# Shaping a nanobody against a putative quinol monooxygenase

The surface this nanobody covered lay where helices meet strands on a putative quinol monooxygenase from Streptosporangiales. It offered a mixture of hydrophobic side chains, charged groups and exposed backbone.

Here is the target: MLIVIGTGRPLPERREEFLRAAQAMAEATRGDAGCLSYGFLGSIDDDTVVSLEVWTDRAALDAHLEHPHTRDFLSHAARLTDGTSDLAVYDAHRTDHPAQSADAG

And here is the starting nanobody: QVQLQESGGGLVQAGGSLRLSCAVSGSKHPILEMGWYRQAPGKQREFVASINIIGGTKYRDSVKGRFTISRDNAKNTVYLQMNSLKPEDTAVYYCNAADMETLGRGDDGGYWGQGTQVTVSS

The two are predicted to dock like this:
Amino acid sequence: MLIVIGTGRPLPERREEFLRAAQAMAEATRGDAGCLSYGFLGSIDDDTVVSLEVWTDRAALDAHLEHPHTRDFLSHAARLTDGTSDLAVYDAHRTDHPAQSADAG
Amino acid sequence: QVQLQESGGGLVQAGGSLRLSCAVSGSKHPILEMGWYRQAPGKQREFVASINIIGGTKYRDSVKGRFTISRDNAKNTVYLQMNSLKPEDTAVYYCNAADMETLGRGDDGGYWGQGTQVTVSS
């Protein structure tokens, strides 16, 4: 199981455009094979937008990242942010689901 | 096999500009981060700039405001626009790319190009 955390700061004048694109991306991505969870969250401390994603395995995440609409969104989003964006990928399992951890990876 | 092909190096006078390119081919996994390192004779290889798949950038302090890194996701290619070049920028510039397995390892991991020479004359 993979957890993906993305962070980005939309340019103030482009924030509404970024949020619309992010909502459309989340709706499309929830239908992707192996997507267990996908959503965008706003920071309460500043204007940072966070993506929180859960994927069944590396093959599912790789396939998602190779989709043309994903590549197009990531390029579009990069132009709408201030260049401080970061992406972290964690190999993880839920400790309250011990019977399934052997297939996580 | 993952291959990195650098281009755009050369000889330029101080204050001039160069644009480096690096194309990644043969990858079976998405490339999450691409960047540039440089090495002058007798010195350790040093970080110059990086860009991740979502457009986040990092720069060595000595190049901020002079160098700009960019990425074309469709071509899987990274660029380094180098302006206001100084003799101190003279080095072999190496392209680096990292996937999920090698991300965050700096110059100890990922895939490396063979390098392109940049020479800045005073």
């Amino acid at each position: 199981m993979l957890i993906v955390i993305g962070t980005g700061r939309p340019l103030p004048e482009r924030r509404e455009e970024f949020l619309r694109a992010a909502q459309a991306m989340a709706e499309a991505t929830r239908g992707d094979a192996g997507c267990l969870s996908y959503g965008f969250l706003g920071s309460i401390d500043d204007d940072t937008v966070v993506s929180l994603e859960v994927w069944t395995d590396r093959a599912a995440l790789d396939a998602h990242l190779e989709h043309p609409h994903t590549r197009d969104f990531l390029s579009h989003a990069a132009r709408l942010t201030d260049g401080t964006s970061d992406l972290a990928v964690y190999d993880a399992h839920r400790t309250d689901h011990p019977a399934q951890s052997a297939d996580a990876g | 096999q993952v291959q990195l092909q650098e281009s755009g190096g050369g000889l330029v006078q101080a204050g001039g500009s160069l644009r480096l390119s690096c194309a990644v081919s043969g990858s079976k996994h998405p490339i999450l981060e691409m960047g540039w390192y440089r090495q002058a004779p007798g010195k350790q290889r040093e970080f110059v700039a990086s860009i991740n798949i979502i457009g986040g950038t990092k720069y060595r302090d000595s190049v901020k405001g002079r160098f700009t890194i960019s990425r074309d996701n469709a071509k899987n290619t990274v660029y380094l626009q180098m302006n206001s070049l100084k003799p101190e920028d003279t080095a072999v510039y190496y392209c680096n790319a990292a996937d999920m397995e090698t991300l965050g390892r700096g110059d100890d991991g990922g895939y490396w190009g063979q390098g392109t020479q940049v020479t800045v004359s005073s």

Every structure and change in binding that follows came from a computational model, and none was observed in an experiment. Residues are numbered sequentially along each chain, not by an antibody scheme. All mutations were in the binder's three binding loops, CDR1, CDR2 and CDR3.

## 1. G56R

Let's begin in CDR2, where G56R replaced a glycine that grazed target Gly83 and Ser85. By the model, this design was far less likely to bind. No reliable pose emerged, perhaps because arginine needed room that was not there.

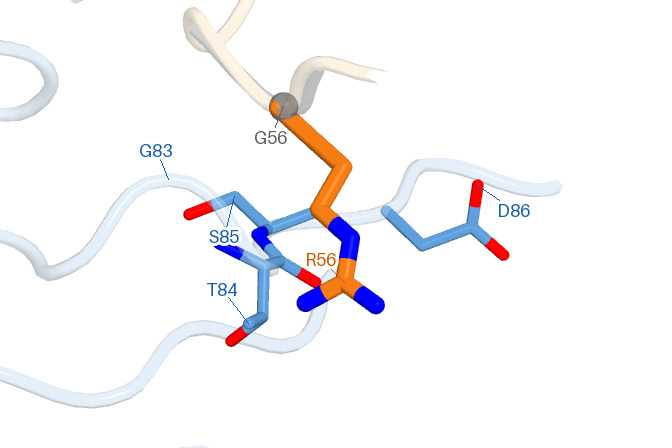
G56R laid onto the earlier pose near target Gly83, Thr84, Ser85 and Asp86, with the old residue gray, the new one orange and the target blue. Only one of the repeated predictions is pictured each time, with dashes for its possible hydrogen bonds; the text counts only contacts that most of the models share.

## 2. G55S

Next door, G55S changed a glycine that lightly touched target Ala78 and Gly83. The modelled interaction got stronger, and the mutation was kept. Serine rested against Ala78, plausibly filling a small gap. Elsewhere, binder Glu101 met target Arg58, while binder Ile53 left target Leu74.

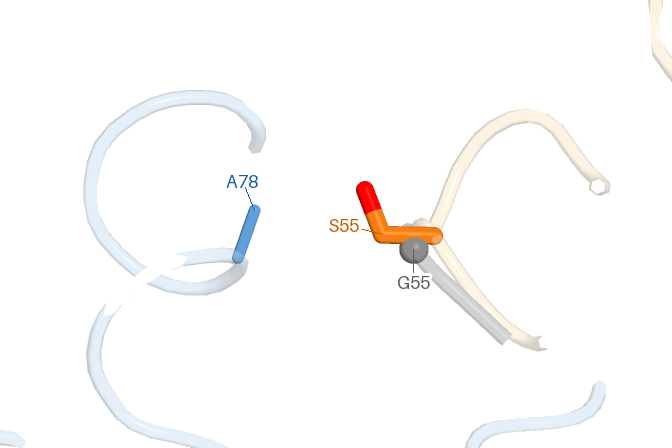
G55S beside target Ala78.

## 3. I54L

On that background, I54L reshaped a side chain lying against target Leu74, Ser85, Asp86 and Leu87. This was predicted to improve binding, so the best design so far became G55S+I54L. Leucine kept all those contacts except Leu74, which binder Ile53 picked up again. Binder Asn52 gained a hydrogen bond to target Asp86, although Ser55 eased away from target Ala78. Moving the side-chain branch outward may have let the loop settle better.

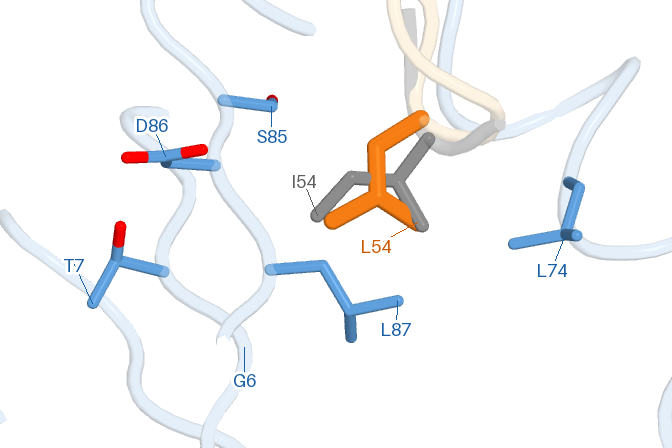
I54L among target Gly6, Thr7, Leu74, Ser85, Asp86 and Leu87.

## 4. I53V

I53V trimmed the CDR2 isoleucine resting on target Leu74. Predicted binding hardly changed, and isoleucine stayed. Valine only brushed target Leu74 and Leu87, suggesting that a slightly smaller hydrophobic group was enough.

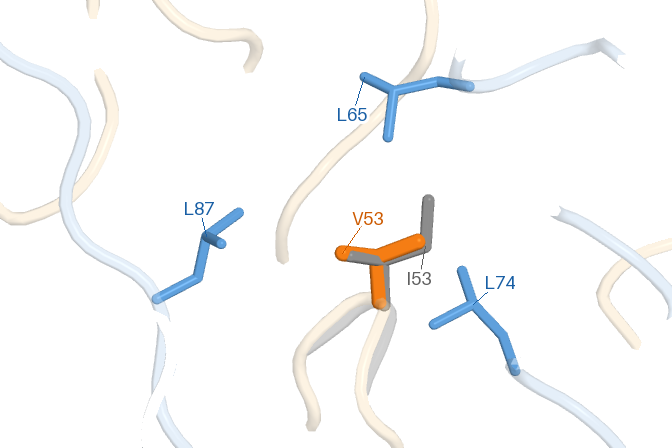
I53V near target Leu65, Leu74 and Leu87.

## 5. I53Q

What about a polar group at that same Leu74 contact? With I53Q, the modelled interaction got much weaker. The binder could not be placed with confidence, possibly because an amide among the target's leucines would shed water without finding hydrogen-bond partners.

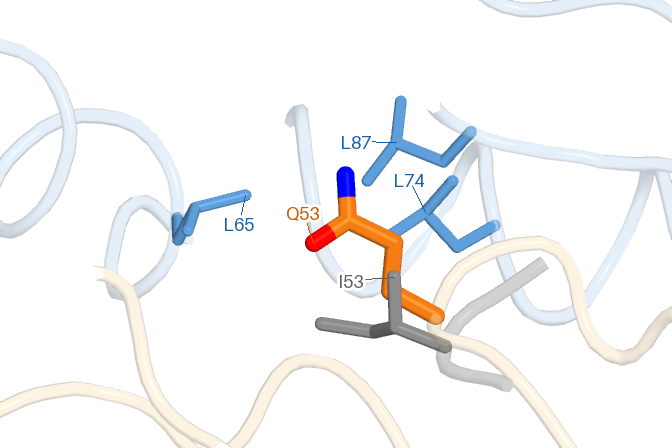
I53Q with target Leu65, Leu74 and Leu87.

## 6. T57P

T57P replaced a CDR2 threonine whose backbone hydrogen-bonded to that of target Gly83. It was predicted to impair binding severely, and no dependable pose remained. Proline lacks a backbone amide hydrogen and restricts the chain's shape, and either could have disrupted the pairing.

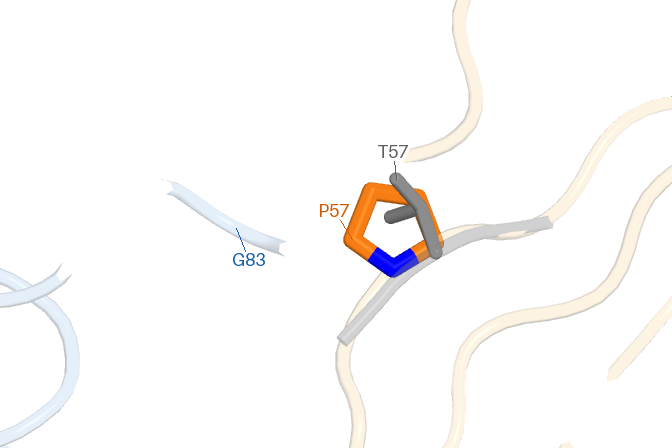
T57P laid onto the earlier pose beside target Gly83.

## 7. H29R

Over in CDR1, H29R exchanged a histidine that hydrogen-bonded to target Asp62. The design was about as likely to bind, by the model, so histidine remained. Arginine lay against Asp62 and formed a salt bridge, apparently an even trade between polar interactions.

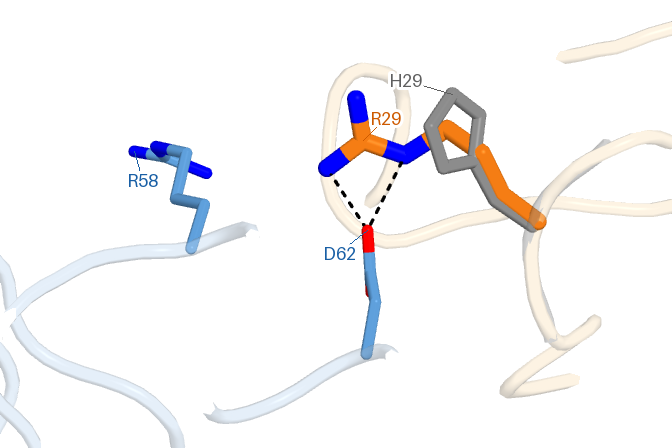
H29R near target Arg58 and Asp62.

## 8. P30K+S55G

P30K+S55G replaced the proline lying on target Asp62, Leu65 and Glu66, along with the serine now only skimming target Ala78 and Gly83. The modelled interaction held about steady, and neither mutation was kept. Lysine made a backbone hydrogen bond to Asp62, touched Leu65 and formed a salt bridge with Glu66. Binder Leu32 reached target Leu87, but Asn52 lost its bond to target Asp86. Gains and losses may have cancelled.

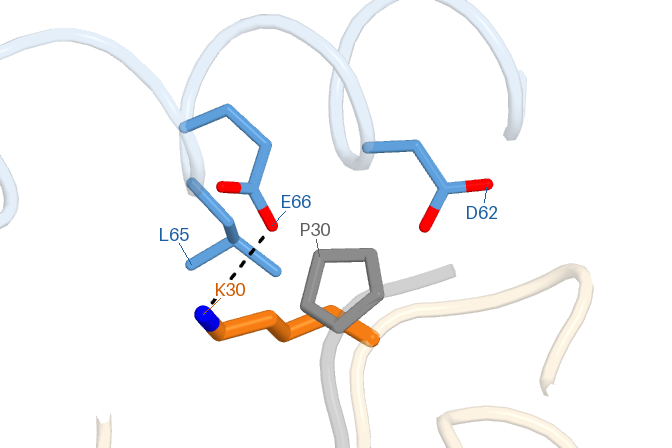
P30K against target Asp62, Leu65 and Glu66.

## 9. L32R

L32R put a charge where a CDR1 leucine just reached target Leu65. The model made this design less likely to bind. Arginine merely grazed target Leu87, and while binder Leu103 gained target Val89, Ile53 lost target Leu74. These hydrophobic surroundings probably offered a charge little compensation.

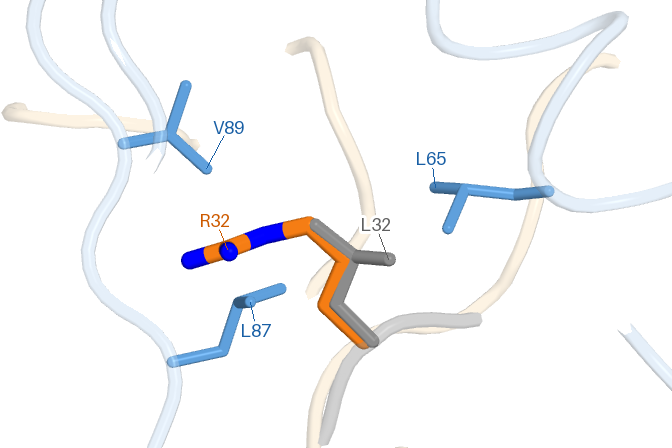
L32R near target Leu65, Leu87 and Val89.

## 10. S55T

S55T added a methyl group to the serine sitting loosely by target Ala78 and Gly83. Predicted binding fell sharply. There was no trustworthy pose to inspect, but a spot that accepted glycine and serine may have been too tight for a branched side chain.

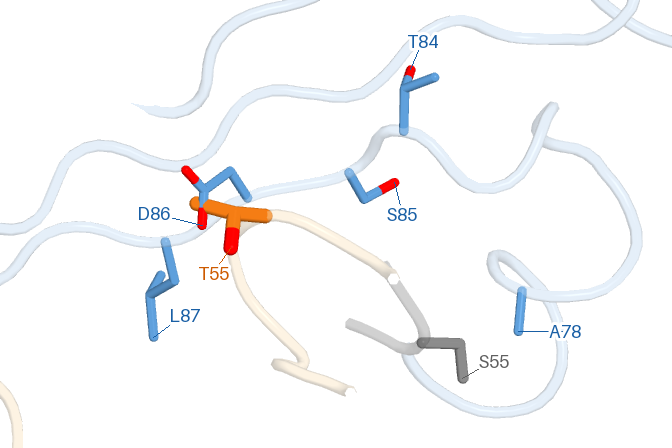
S55T laid onto the earlier pose near target Ala78, Thr84, Ser85, Asp86 and Leu87.

## 11. I53M

I53M swapped the isoleucine on target Leu74 for a longer, unbranched residue. The modelled interaction got weaker. Methionine leaned on target Leu65 and Leu87 instead. Taken with valine and glutamine, this suggested a preference for compact, branched hydrophobic side chains.

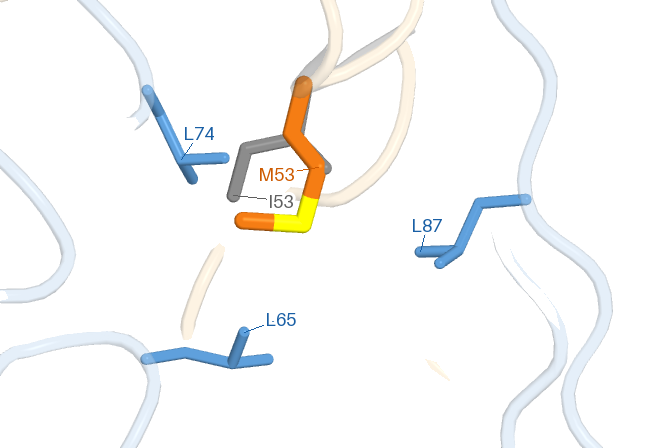
I53M among target Leu65, Leu74 and Leu87.

## 12. P30L+M100L

P30L+M100L changed both the proline on target Asp62, Leu65 and Glu66 and the CDR3 methionine on target Arg58, Leu61 and Val89. Together they were predicted to impair binding.

Binder Leu30 touched target Leu65 and Arg71, with a backbone hydrogen bond to Glu66. Binder Leu100 made one to target Arg58 and touched Leu61, Asp62, Leu65 and Val89. Despite further hydrophobic contacts elsewhere, the bonds from binder His29 to target Asp62 and from binder Asn52 to target Asp86 disappeared. Those losses may have dominated, though neither mutation could be blamed alone.

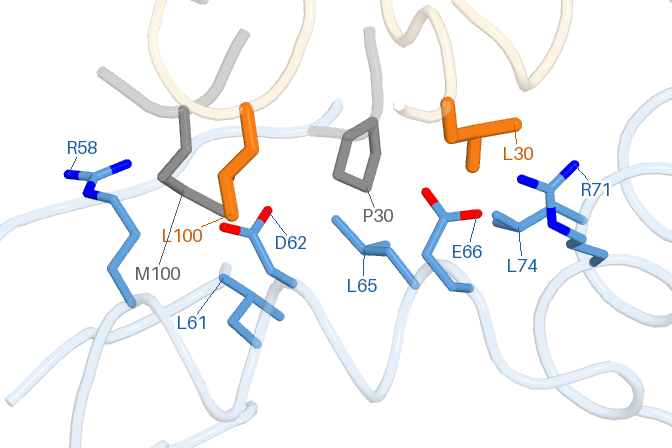
P30L+M100L with target Arg58, Leu61, Asp62, Leu65, Glu66, Arg71 and Leu74.

## 13. M100S+L103Y

M100S+L103Y replaced that same methionine on target Arg58, Leu61 and Val89, plus a CDR3 leucine with no consistent partner. By the model, this design was more likely to bind, and both mutations joined G55S+I54L in the best design so far.

Serine lay against Arg58, made a backbone hydrogen bond to it, and also bonded to target Asp62. Tyrosine covered target Leu87 and Val89 and hydrogen-bonded to the Leu87 backbone, while binder Leu32 settled onto Leu87 too. The pair plausibly divided the work, with serine serving the charged helix and tyrosine the strand, but their contributions were not separated.

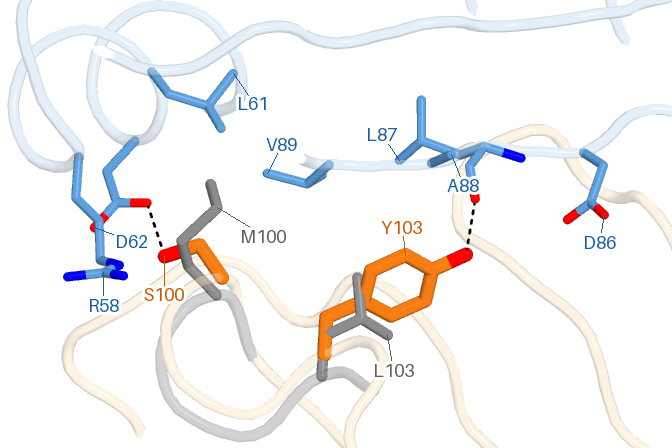
M100S+L103Y with target Arg58, Leu61, Asp62, Asp86, Leu87, Ala88 and Val89.

## 14. P30N+S100K

P30N+S100K exchanged the proline on target Asp62, Leu65 and Glu66 and the new serine bonded to target Arg58 and Asp62. The modelled interaction became far weaker. The binder shifted, with asparagine retaining only Leu65 and lysine finding no lasting contact, and binder Tyr103 came off target Val89. Lost proline rigidity or a positive charge near Arg58 could each have contributed.

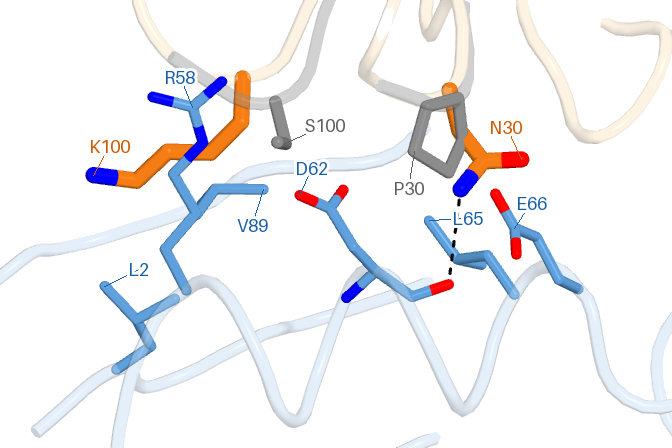
P30N+S100K with target Leu2, Arg58, Asp62, Leu65, Glu66 and Val89.

## 15. L54T

Back in CDR2, L54T shortened the leucine spanning target Ser85, Asp86 and Leu87. This was predicted to impair binding. Threonine held only Leu87, probably for lack of reach. Like the earlier isoleucine, it also branches close to the backbone, which may have suited this position less.

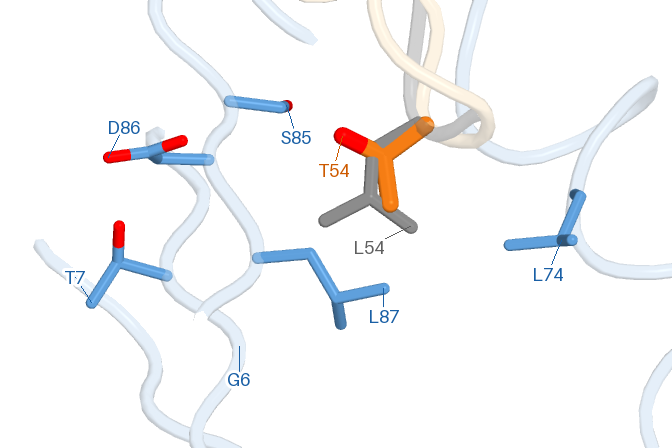
L54T among target Gly6, Thr7, Leu74, Ser85, Asp86 and Leu87.

## 16. K28M

K28M removed the charge from a CDR1 residue that scarcely met target Glu66. Predicted binding was essentially unchanged, and lysine stayed. Methionine found no steady partner, although binder Ile53 gained target Leu65. The position seemed peripheral.

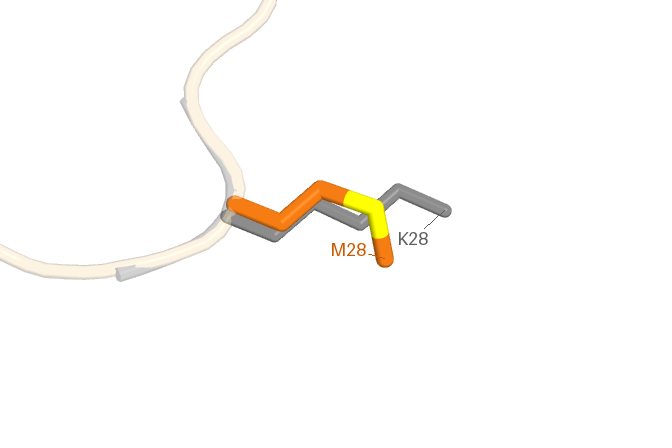
K28M, with no target residue close enough to be drawn.

## 17. S100F

S100F put an aromatic ring in place of the serine bonded to target Arg58 and Asp62. The design was less likely to bind, by the model. Phenylalanine touched target Leu2, Arg58 and Val89, and binder Glu101 gained a salt bridge to Arg58. However, serine's hydrogen bonds vanished, binder Tyr103 lost Val89, and binder Leu32 lost target Leu87. The ring may have competed with its own neighbours.

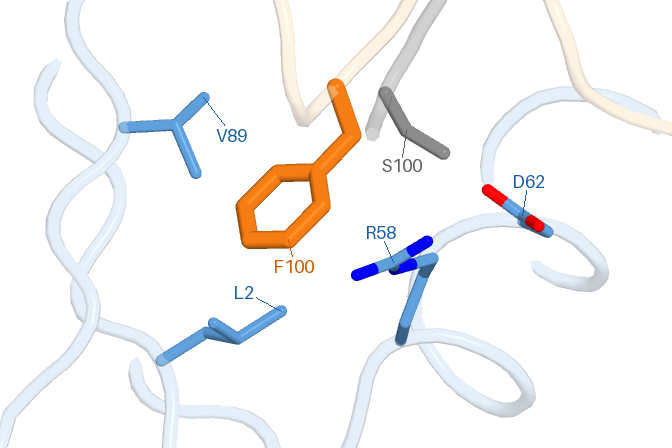
S100F near target Leu2, Arg58, Asp62 and Val89.

## What this target wants from a binder

The best design overall carried I54L+G55S+M100S+L103Y. By the model, it was far more likely to bind than the starting nanobody, and its interface was confidently predicted.

Here is its sequence: QVQLQESGGGLVQAGGSLRLSCAVSGSKHPILEMGWYRQAPGKQREFVASINILSGTKYRDSVKGRFTISRDNAKNTVYLQMNSLKPEDTAVYYCNAADSETYGRGDDGGYWGQGTQVTVSS

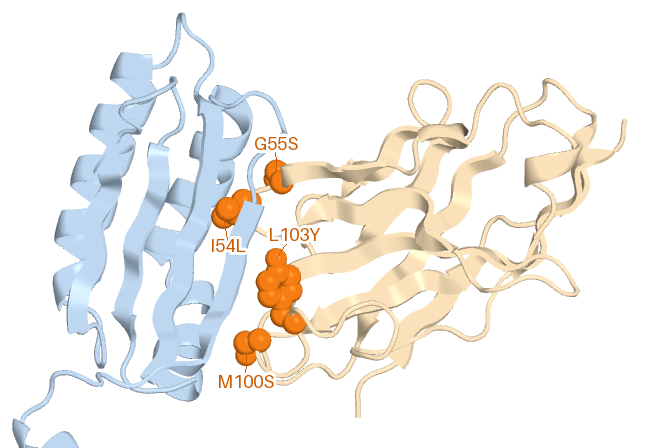
The whole final complex, with the target pale blue, the binder pale orange and the side chains that differ from the start as orange spheres.

So what should we take away? In CDR2, the predictions favored a compact hydrophobic residue at 53 facing target Leu74, leucine at 54 along target Ser85 to Leu87, and a small residue such as serine at 55. Around them, binder Asn52 and Thr57 bonded to the target's backbone, and binder Lys58 formed a salt bridge with target Asp86.

In CDR1, they favored histidine or arginine at 29 for target Asp62, and leucine at 32 for target Leu65 and Leu87. Proline at 30 fitted the helix, though its replacements were only tested in pairs. In CDR3, they favored serine at 100, bonding to target Arg58 and Asp62, together with tyrosine at 103 over target Leu87 and Val89.

The predictions argued against arginine at binder positions 32 and 56, glutamine or methionine at 53, threonine at 54 or 55, proline at 57 and phenylalanine at 100. Designs that gained hydrophobic contacts at the expense of hydrogen bonds to target Asp62 also fared worse in the model.